The starting design was a 92-residue minibinder that laid three strands, a helix and nearby loops against a loop-rich face of Amoebiasin-1 from Entamoeba histolytica. All structures and binding effects were computed, not measured.

Target sequence: MSLTEDNNNTTITIAKGENKEIILHGNPTTGYSWVVDSCEGLSNTVEYVADQHAPGICGCGGKYHIKITGTQTGEGKIVLVYRRPWAPNANDRTFTLKVNVQ

Starting binder sequence: SNSPLYRYWIAVIFPGGLAVLFPLDELENPLSEEELIKVVNFVRSKGYQAEAFEPEEPVEEEEYLVPNPTEEEKELRREIRKYVREIIRRKQ

Co-folded model of the target and the binder:
């Protein structure tokens, strides 16, 4: 049910009002965050959930949960970029998903 | 070249999963692991997800400055700095 990095540059089909969740690995302690670069025909929310590993001060990263909902019938798309907001780079990782909303 | 190098930083998670980094200890005046844990817990007590991290090499504050910080980010930065200064003062 959830989408992951393996779904990058793919196309899915959902019903209008249907929810999908994208789960991407990230480590914001490096200053990098998954952020929405563009989103068409869909609504979205983004939440970061740290992995539960060693106690103490270790910044081991976690998962970004991006929930999308089909809002307009037709061809939708979401693009996410894994970047440091103060130092965007043309080589920053991206996640692109095309979404046919029916 | 006159700017201090920072060893540990704290990443604080803001709405939308946005990470903002704040410096903790200077290379030349390091905090102990126990003291670093205290600072992280201080930030968490304010309701933030937060984790300390150590870059591969110490860096100047400018390396991780977020442009156009919000008032909330500025206030948190001030509170963290004040807390760390108090830790340092008490062990002098």
């Amino acid at each position: 049910m959830s989408l992951t990095e393996d779904n990058n540059n793919t196309t899915i089909t959902i019903a209008k009002g249907e929810n999908k969740e994208i789960i991407l690995h990230g480590n914001p302690t490096t200053g990098y965050s998954w952020v929405v670069d563009s989103c068409e025909g869909l609504s979205n929310t983004v939440e970061y959930v740290a992995d539960q590993h060693a106690p103490g001060i270790c910044g081991c990263g976690g998962k970004y949960h991006i929930k999308i909902t089909g809002t307009q019938t037709g061809e939708g798309k979401i693009v996410l970029v894994y970047r440091r907001p103060w130092a965007p780079n043309a080589n920053d990782r991206t996640f692109t998903l095309k979404v046919n909303v029916q | 070249s006159n700017s201090p190098l920072y060893r540990y930083w704290i990443a604080v998670i803001f709405p939308g999963g946005l990470a903002v980094l704040f410096p903790l200890d200077e290379l030349e005046n390091p905090l102990s692991e126990e003291e670093l844990i205290k600072v992280v817990n201080f930030v968490r007590s304010k309701g933030y997800q937060a984790e300390a991290f150590e870059p591969e090499e110490p860096v100047e504050e400018e390396e991780y400055l977020v442009p156009n910080p919000t008032e909330e980010e500025k206030e948190l930065r001030r509170e963290i700095r004040k807390y760390v200064r108090e830790i340092i003062r008490r062990k002098q």

Binder Ala11, Ile13, Ala19, Glu51 and Phe53 gathered around target Pro28 and Thr29. Binder Leu18, Leu21, Tyr64, Val66 and Pro67 covered target Pro85 and Trp86, while the helix rested on target Gly56 and Ile57. All replacements below were in the binder.

## Variant 1: E51F, E56P

Glu51 had touched target Thr29, whereas Glu56 had no stable partner. Introduced into the starting design, the pair produced a slight gain in predicted binding and became the running best. Phe51 reached target Thr29, Cys58 and Gly59, while Pro56 stayed off the interface. An aromatic ring may have covered these loops better than a carboxylate.

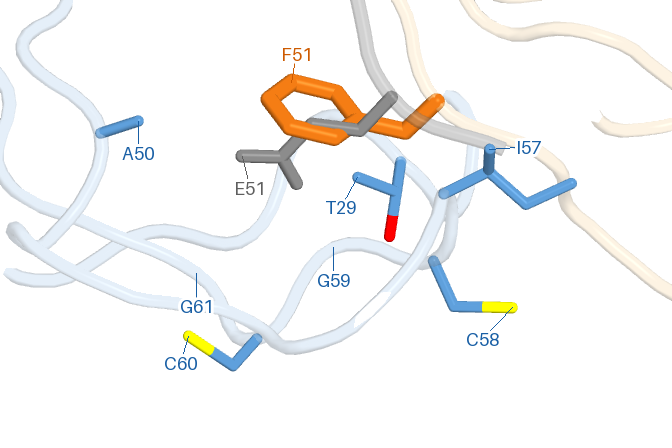
E51F is shown with the old side chain gray, the new one orange, and target residues including Thr29, Cys58 and Gly59 blue. Dashes in these pictures mark polar contacts in a single prediction; some don't hold up in repeat predictions, and the text doesn't count them.

## Variant 2: F22Y, V66L

Phe22 had made no lasting contact, and Val66 had rested on target Trp86. With these replacements, predicted binding improved greatly, and both were kept. Leu66 now met target Pro85, perhaps through its longer reach, while Tyr22 remained unengaged. Binder Phe51 left target Thr29, and binder Glu63 lost a backbone hydrogen bond to target Trp86, so the contacts did not explain the size of the gain.

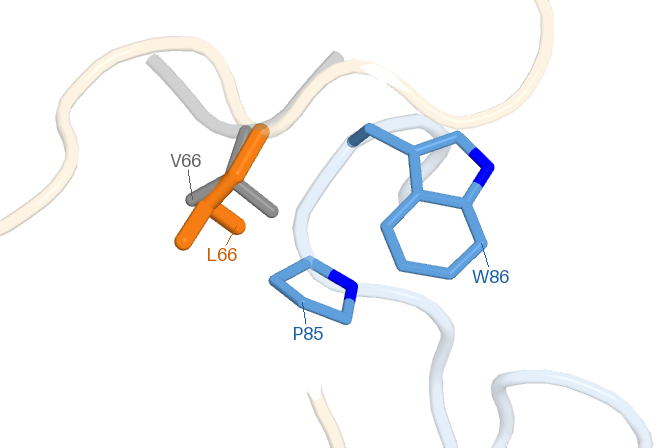
V66L is shown with target Pro85 and Trp86.

## Variant 3: L21P, F51Y

Leu21 had touched target Gly31 and Trp86, and Phe51 now lay against target Tyr48 and Ala50. Compared with the running best, this binder showed a large loss of predicted affinity and was discarded. It could not be placed reliably. Proline lacks a backbone amide hydrogen and may have disrupted the second strand.

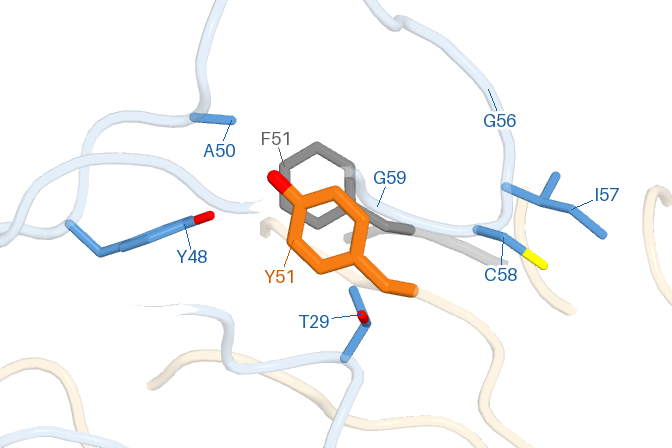
F51Y is shown with target Thr29, Tyr48 and Ala50.

## Variant 4: Q49M, F51L

Gln49 had contacted target Tyr48 and hydrogen-bonded to its backbone, while Phe51 had touched target Tyr48 and Ala50. Modelled binding deteriorated sharply, and neither replacement was kept. No dependable pose emerged. Methionine cannot reproduce the amide's hydrogen bond, and leucine offers less surface than a ring; either could have mattered.

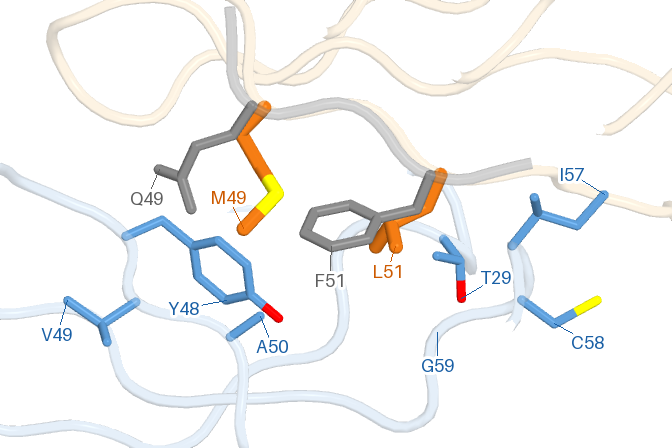
F51L and Q49M are shown with target Thr29, Tyr48 and Ala50.

## Variant 5: L21P, F53W

Leu21 had lain against target Gly31 and Trp86, and Phe53 against target Thr29. Incorporating the pair greatly reduced predicted affinity, so the running best stood. Pro21 retained only target Trp86. Trp53 touched target Thr29 and Thr30 and hydrogen-bonded to the Thr29 backbone. Because the tryptophan added contacts, a proline-distorted strand seemed the likelier cause.

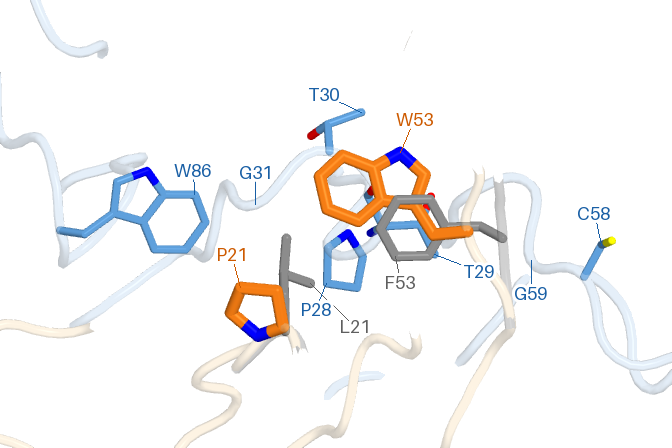
F53W and L21P are shown with target Thr29, Thr30, Gly31 and Trp86.

## Variant 6: L21N, L66V

Leu21 had covered target Gly31 and Trp86, and Leu66 target Pro85. Assessed against the target, the variant showed a large predicted loss in affinity and was dropped. Its placement was uncertain. Asparagine probably suited the nonpolar patch poorly, and L66V also undid part of an earlier favorable pair.

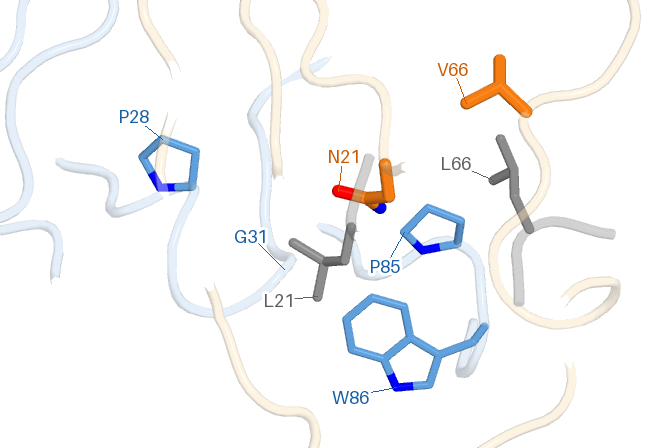
L21N and L66V are shown with target Gly31, Pro85 and Trp86.

## Variant 7: L18I, R44H

Leu18, on the second strand, had touched target Pro85, while helical Arg44 had only grazed target Ala54, Pro55 and Gly56. Introduced into the running best, the pair produced a large loss in predicted binding and was rejected. No reliable arrangement was found. Altered branching at position 18 or shorter reach at 44 may have been responsible.

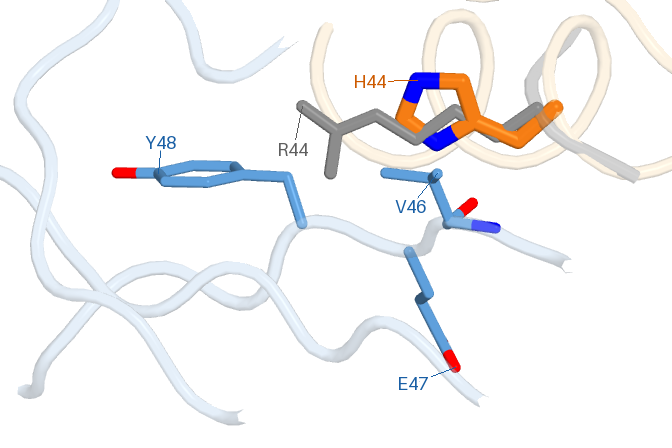
R44H is shown with target Val46, Glu47 and Tyr48, the old binder overlaid on the new pose.

## Variant 8: A19N, F53N

Ala19 had touched target Pro28 and hydrogen-bonded through its backbone to target Ser33; Phe53 had met target Thr29. With the two asparagines, predicted binding suffered severely, and neither was retained. The pose was unresolved. Crowding at position 19 and lost aromatic packing at 53 were both plausible causes.

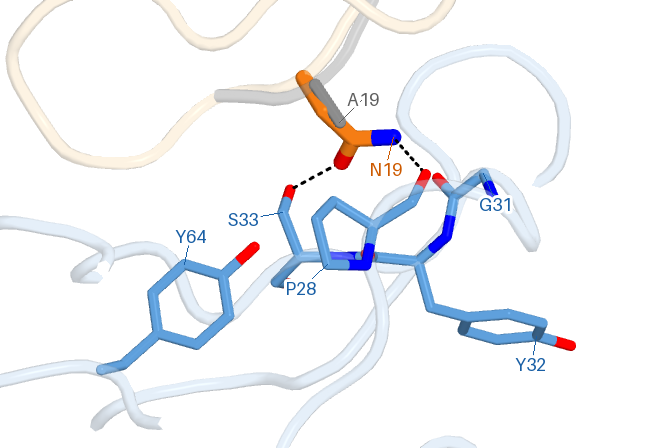
A19N is shown with target Pro28, Gly31 and Ser33.

## Variant 9: A11S, V40S

Ala11, on the first strand, had contacted target Thr29, and helical Val40 had contacted target Gly56. Relative to the running best, this binder showed far lower predicted affinity and was set aside. It had no trustworthy pose. Burying hydroxyl groups without hydrogen-bond partners may have been costly.

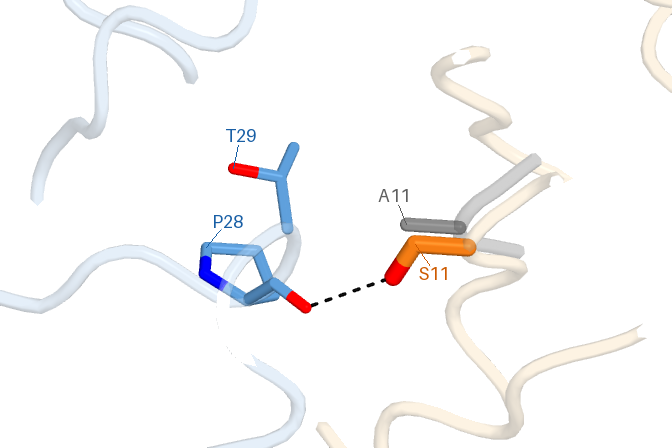
A11S is shown with target Pro28 and Thr29.

## Variant 10: A19F, V40Y

Ala19 had engaged target Pro28 and Ser33, and Val40 target Gly56. Computed binding deteriorated greatly, leaving the running best unchanged. The complex could not be modelled with confidence. Large rings at these closely fitted positions may have held the surfaces apart.

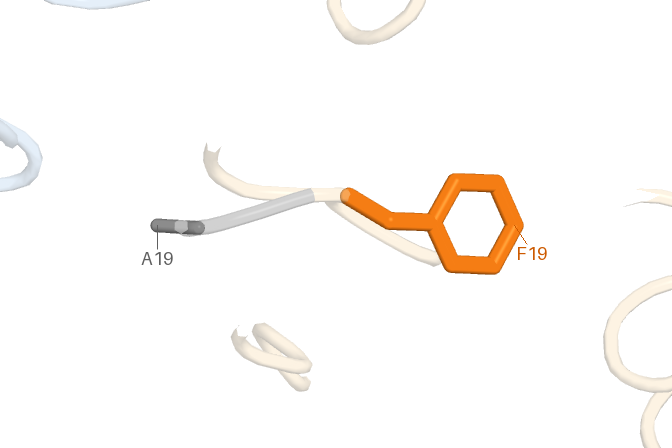
A19F is shown with the old binder overlaid on the new pose and no target residue near enough to draw.

## Variant 11: F53W, Y64F

Phe53, on the third strand, had touched target Thr29, and the binder's loop residue Tyr64 had touched target Trp86. Incorporating the pair boosted predicted affinity, and both were carried forward. Trp53 spanned target Thr29 and Thr30, while Phe64 stayed on target Trp86. Binder Ala19 and Leu21 gained target Gly31 and Thr30, respectively, and binder Val40 shifted from target Gly56 to Ile57. The broader indole may have seated the threonine loop more snugly, although neither replacement was tested alone.

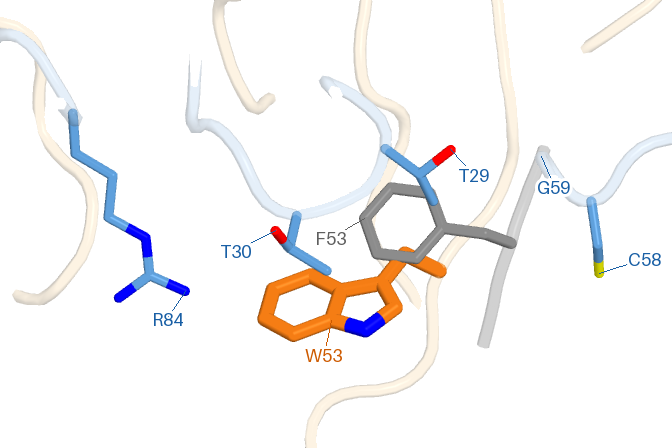
F53W is shown with target Thr29, Thr30 and Arg84.

## Variant 12: A19N, W53N

Ala19 had engaged target Pro28, Gly31 and Ser33, and Trp53 target Thr29 and Thr30. Evaluated against the target, the variant showed a large predicted loss in affinity and was discarded. No convincing pose remained. As in variant 8, asparagine probably substituted poorly for a methyl group, a ring, or both.

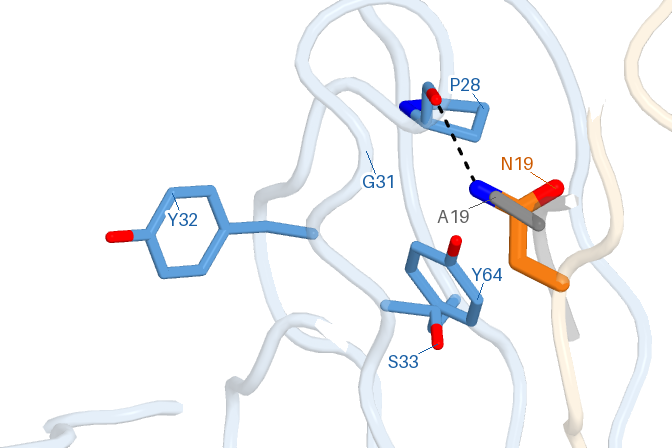
A19N is shown with target Pro28, Gly31 and Ser33.

## Variant 13: K38E, W53F

Helical Lys38 had lacked a persistent target contact, while Trp53 had covered target Thr29 and Thr30. Introduced into the running best, the pair produced a large loss in predicted binding and was not kept. Phe53 reached only target Thr29, and binder Ala19 and Leu21 lost their recently gained contacts. This suggested a role for the larger ring, although Glu38, still off the interface, could have acted through its reversed charge.

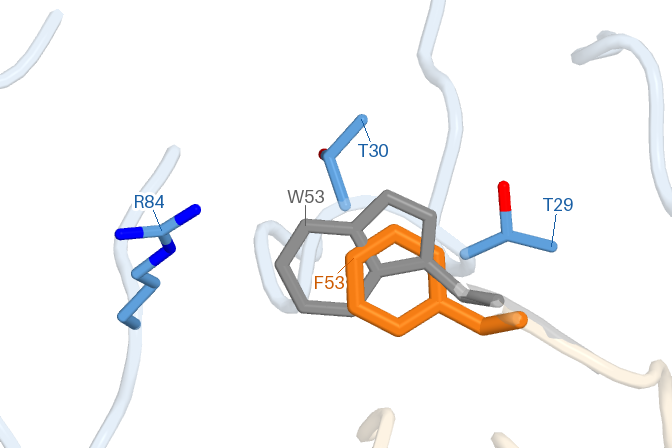
W53F is shown with target Thr29, Thr30 and Arg84.

## Variant 14: A11Q, A19L

Ala11 had touched target Thr29, and Ala19 target Pro28, Gly31 and Ser33. With these replacements, predicted binding suffered heavily, and both were dropped. Gln11 hydrogen-bonded to the backbone of target Pro28, and Leu19 extended to target Pro85 and Trp86. However, binder Ile13 left target Pro28 and Tyr48, and binder Gly17 traded its backbone hydrogen bond to target Tyr64 for one to Ser33. The added bulk apparently displaced the strands.

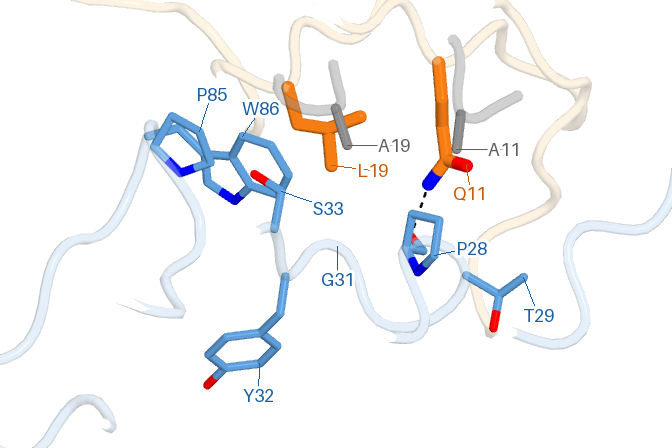
A19L and A11Q are shown with target Pro28, Ser33, Pro85 and Trp86.

## Variant 15: V40I, Q49M

Val40 had rested on target Ile57, and Gln49 had hydrogen-bonded to the backbone of target Tyr48. Compared with the running best, this binder showed a large loss of predicted affinity and was rejected. Ile40 kept the same partner, whereas Met49 touched target Tyr48 without the hydrogen bond and binder Phe51 moved from target Tyr48 to Ile57. Losing the polar anchor was a plausible cause, though extra bulk at position 40 could not be excluded.

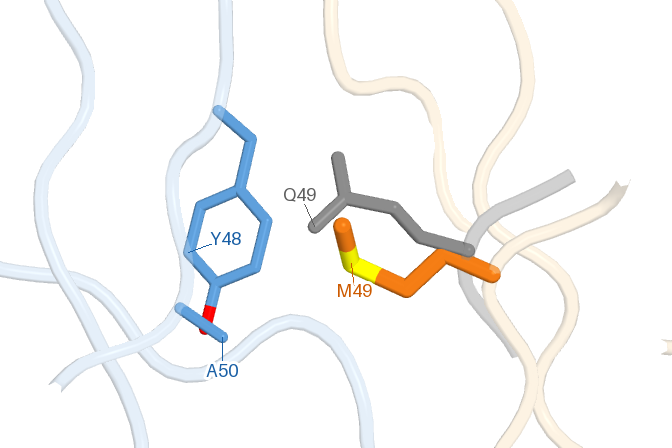
Q49M is shown with target Tyr48 and Ala50.

## Variant 16: A11Q, W53S

Ala11 and Trp53 had shared target Thr29, with Trp53 also reaching Thr30. Modelled binding deteriorated steeply, and the running best stood. The binder's position was uncertain. Glutamine may have crowded the target loop, while serine removed its aromatic cover.

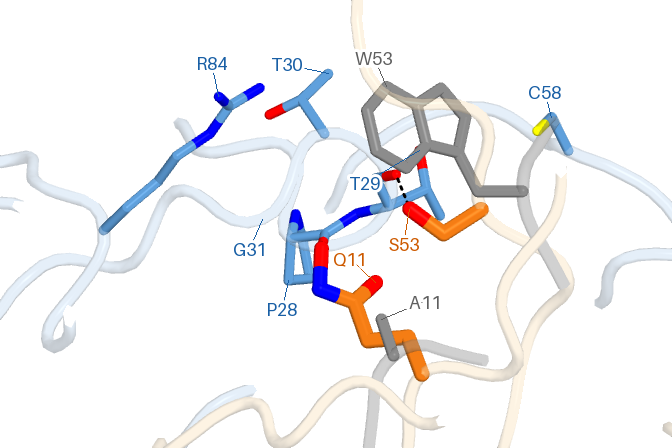
A11Q and W53S are shown with target Pro28, Thr29 and Thr30.

## Variant 17: L18S, V40N

Leu18 had contacted target Pro85, and Val40 target Ile57. Incorporating the pair greatly reduced predicted affinity, and neither replacement was adopted. No reliable complex was obtained. Polar side chains probably matched these two hydrocarbon surfaces poorly.

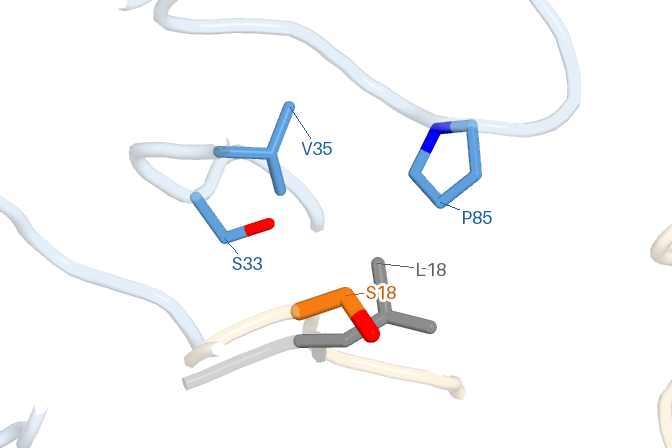
L18S is shown with target Ser33, Val35 and Pro85.

## Final design and target preferences

Variant 11 was the overall best, carrying F22Y, E51F, F53W, E56P, Y64F and V66L. Its predicted binding was far better than that of the starting design, and its interface was modelled with moderate confidence.

Final binder sequence: SNSPLYRYWIAVIFPGGLAVLYPLDELENPLSEEELIKVVNFVRSKGYQAFAWEPPEPVEEEEFLLPNPTEEEKELRREIRKYVREIIRRKQ

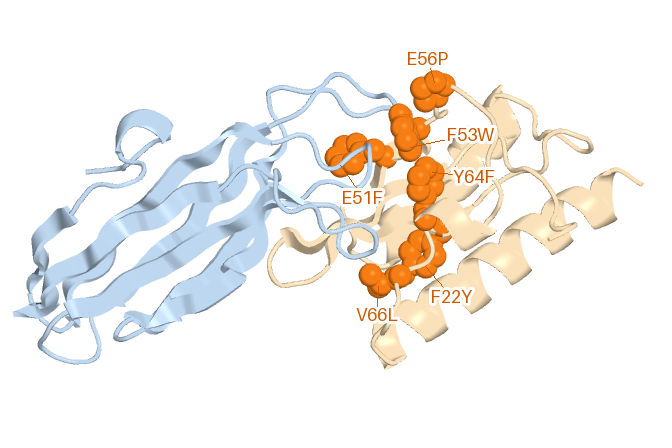
The final complex is shown with the target pale blue, the binder pale orange, and side chains differing from the start as orange spheres.

The predictions favored aromatic cover for the target's loops: binder Trp53 over target Thr29 and Thr30, and binder Phe51 among target Thr29, Tyr48, Cys58 and Gly59. They favored small alanines at binder positions 11 and 19, close against target Pro28 to Gly31. Nonpolar binder residues Leu18, Leu21, Phe64, Leu66 and Pro67 enclosed target Pro85 and Trp86, while binder Ile37 and Val40 met target Ile57. Hydrogen bonds tied binder Gln49 and Arg44 to the target backbone at Tyr48 and Gly56, and the binder backbone at Gly17, Ala19 and Ala52 to target Tyr64, Ser33 and Ile57, respectively.

The predictions disfavored proline at binder position 21, anything tried in place of alanine at 11 or 19, small polar residues at 18, 21, 40 or 53, and methionine at 49. Because every variant combined two replacements, these single-position preferences remained inferences.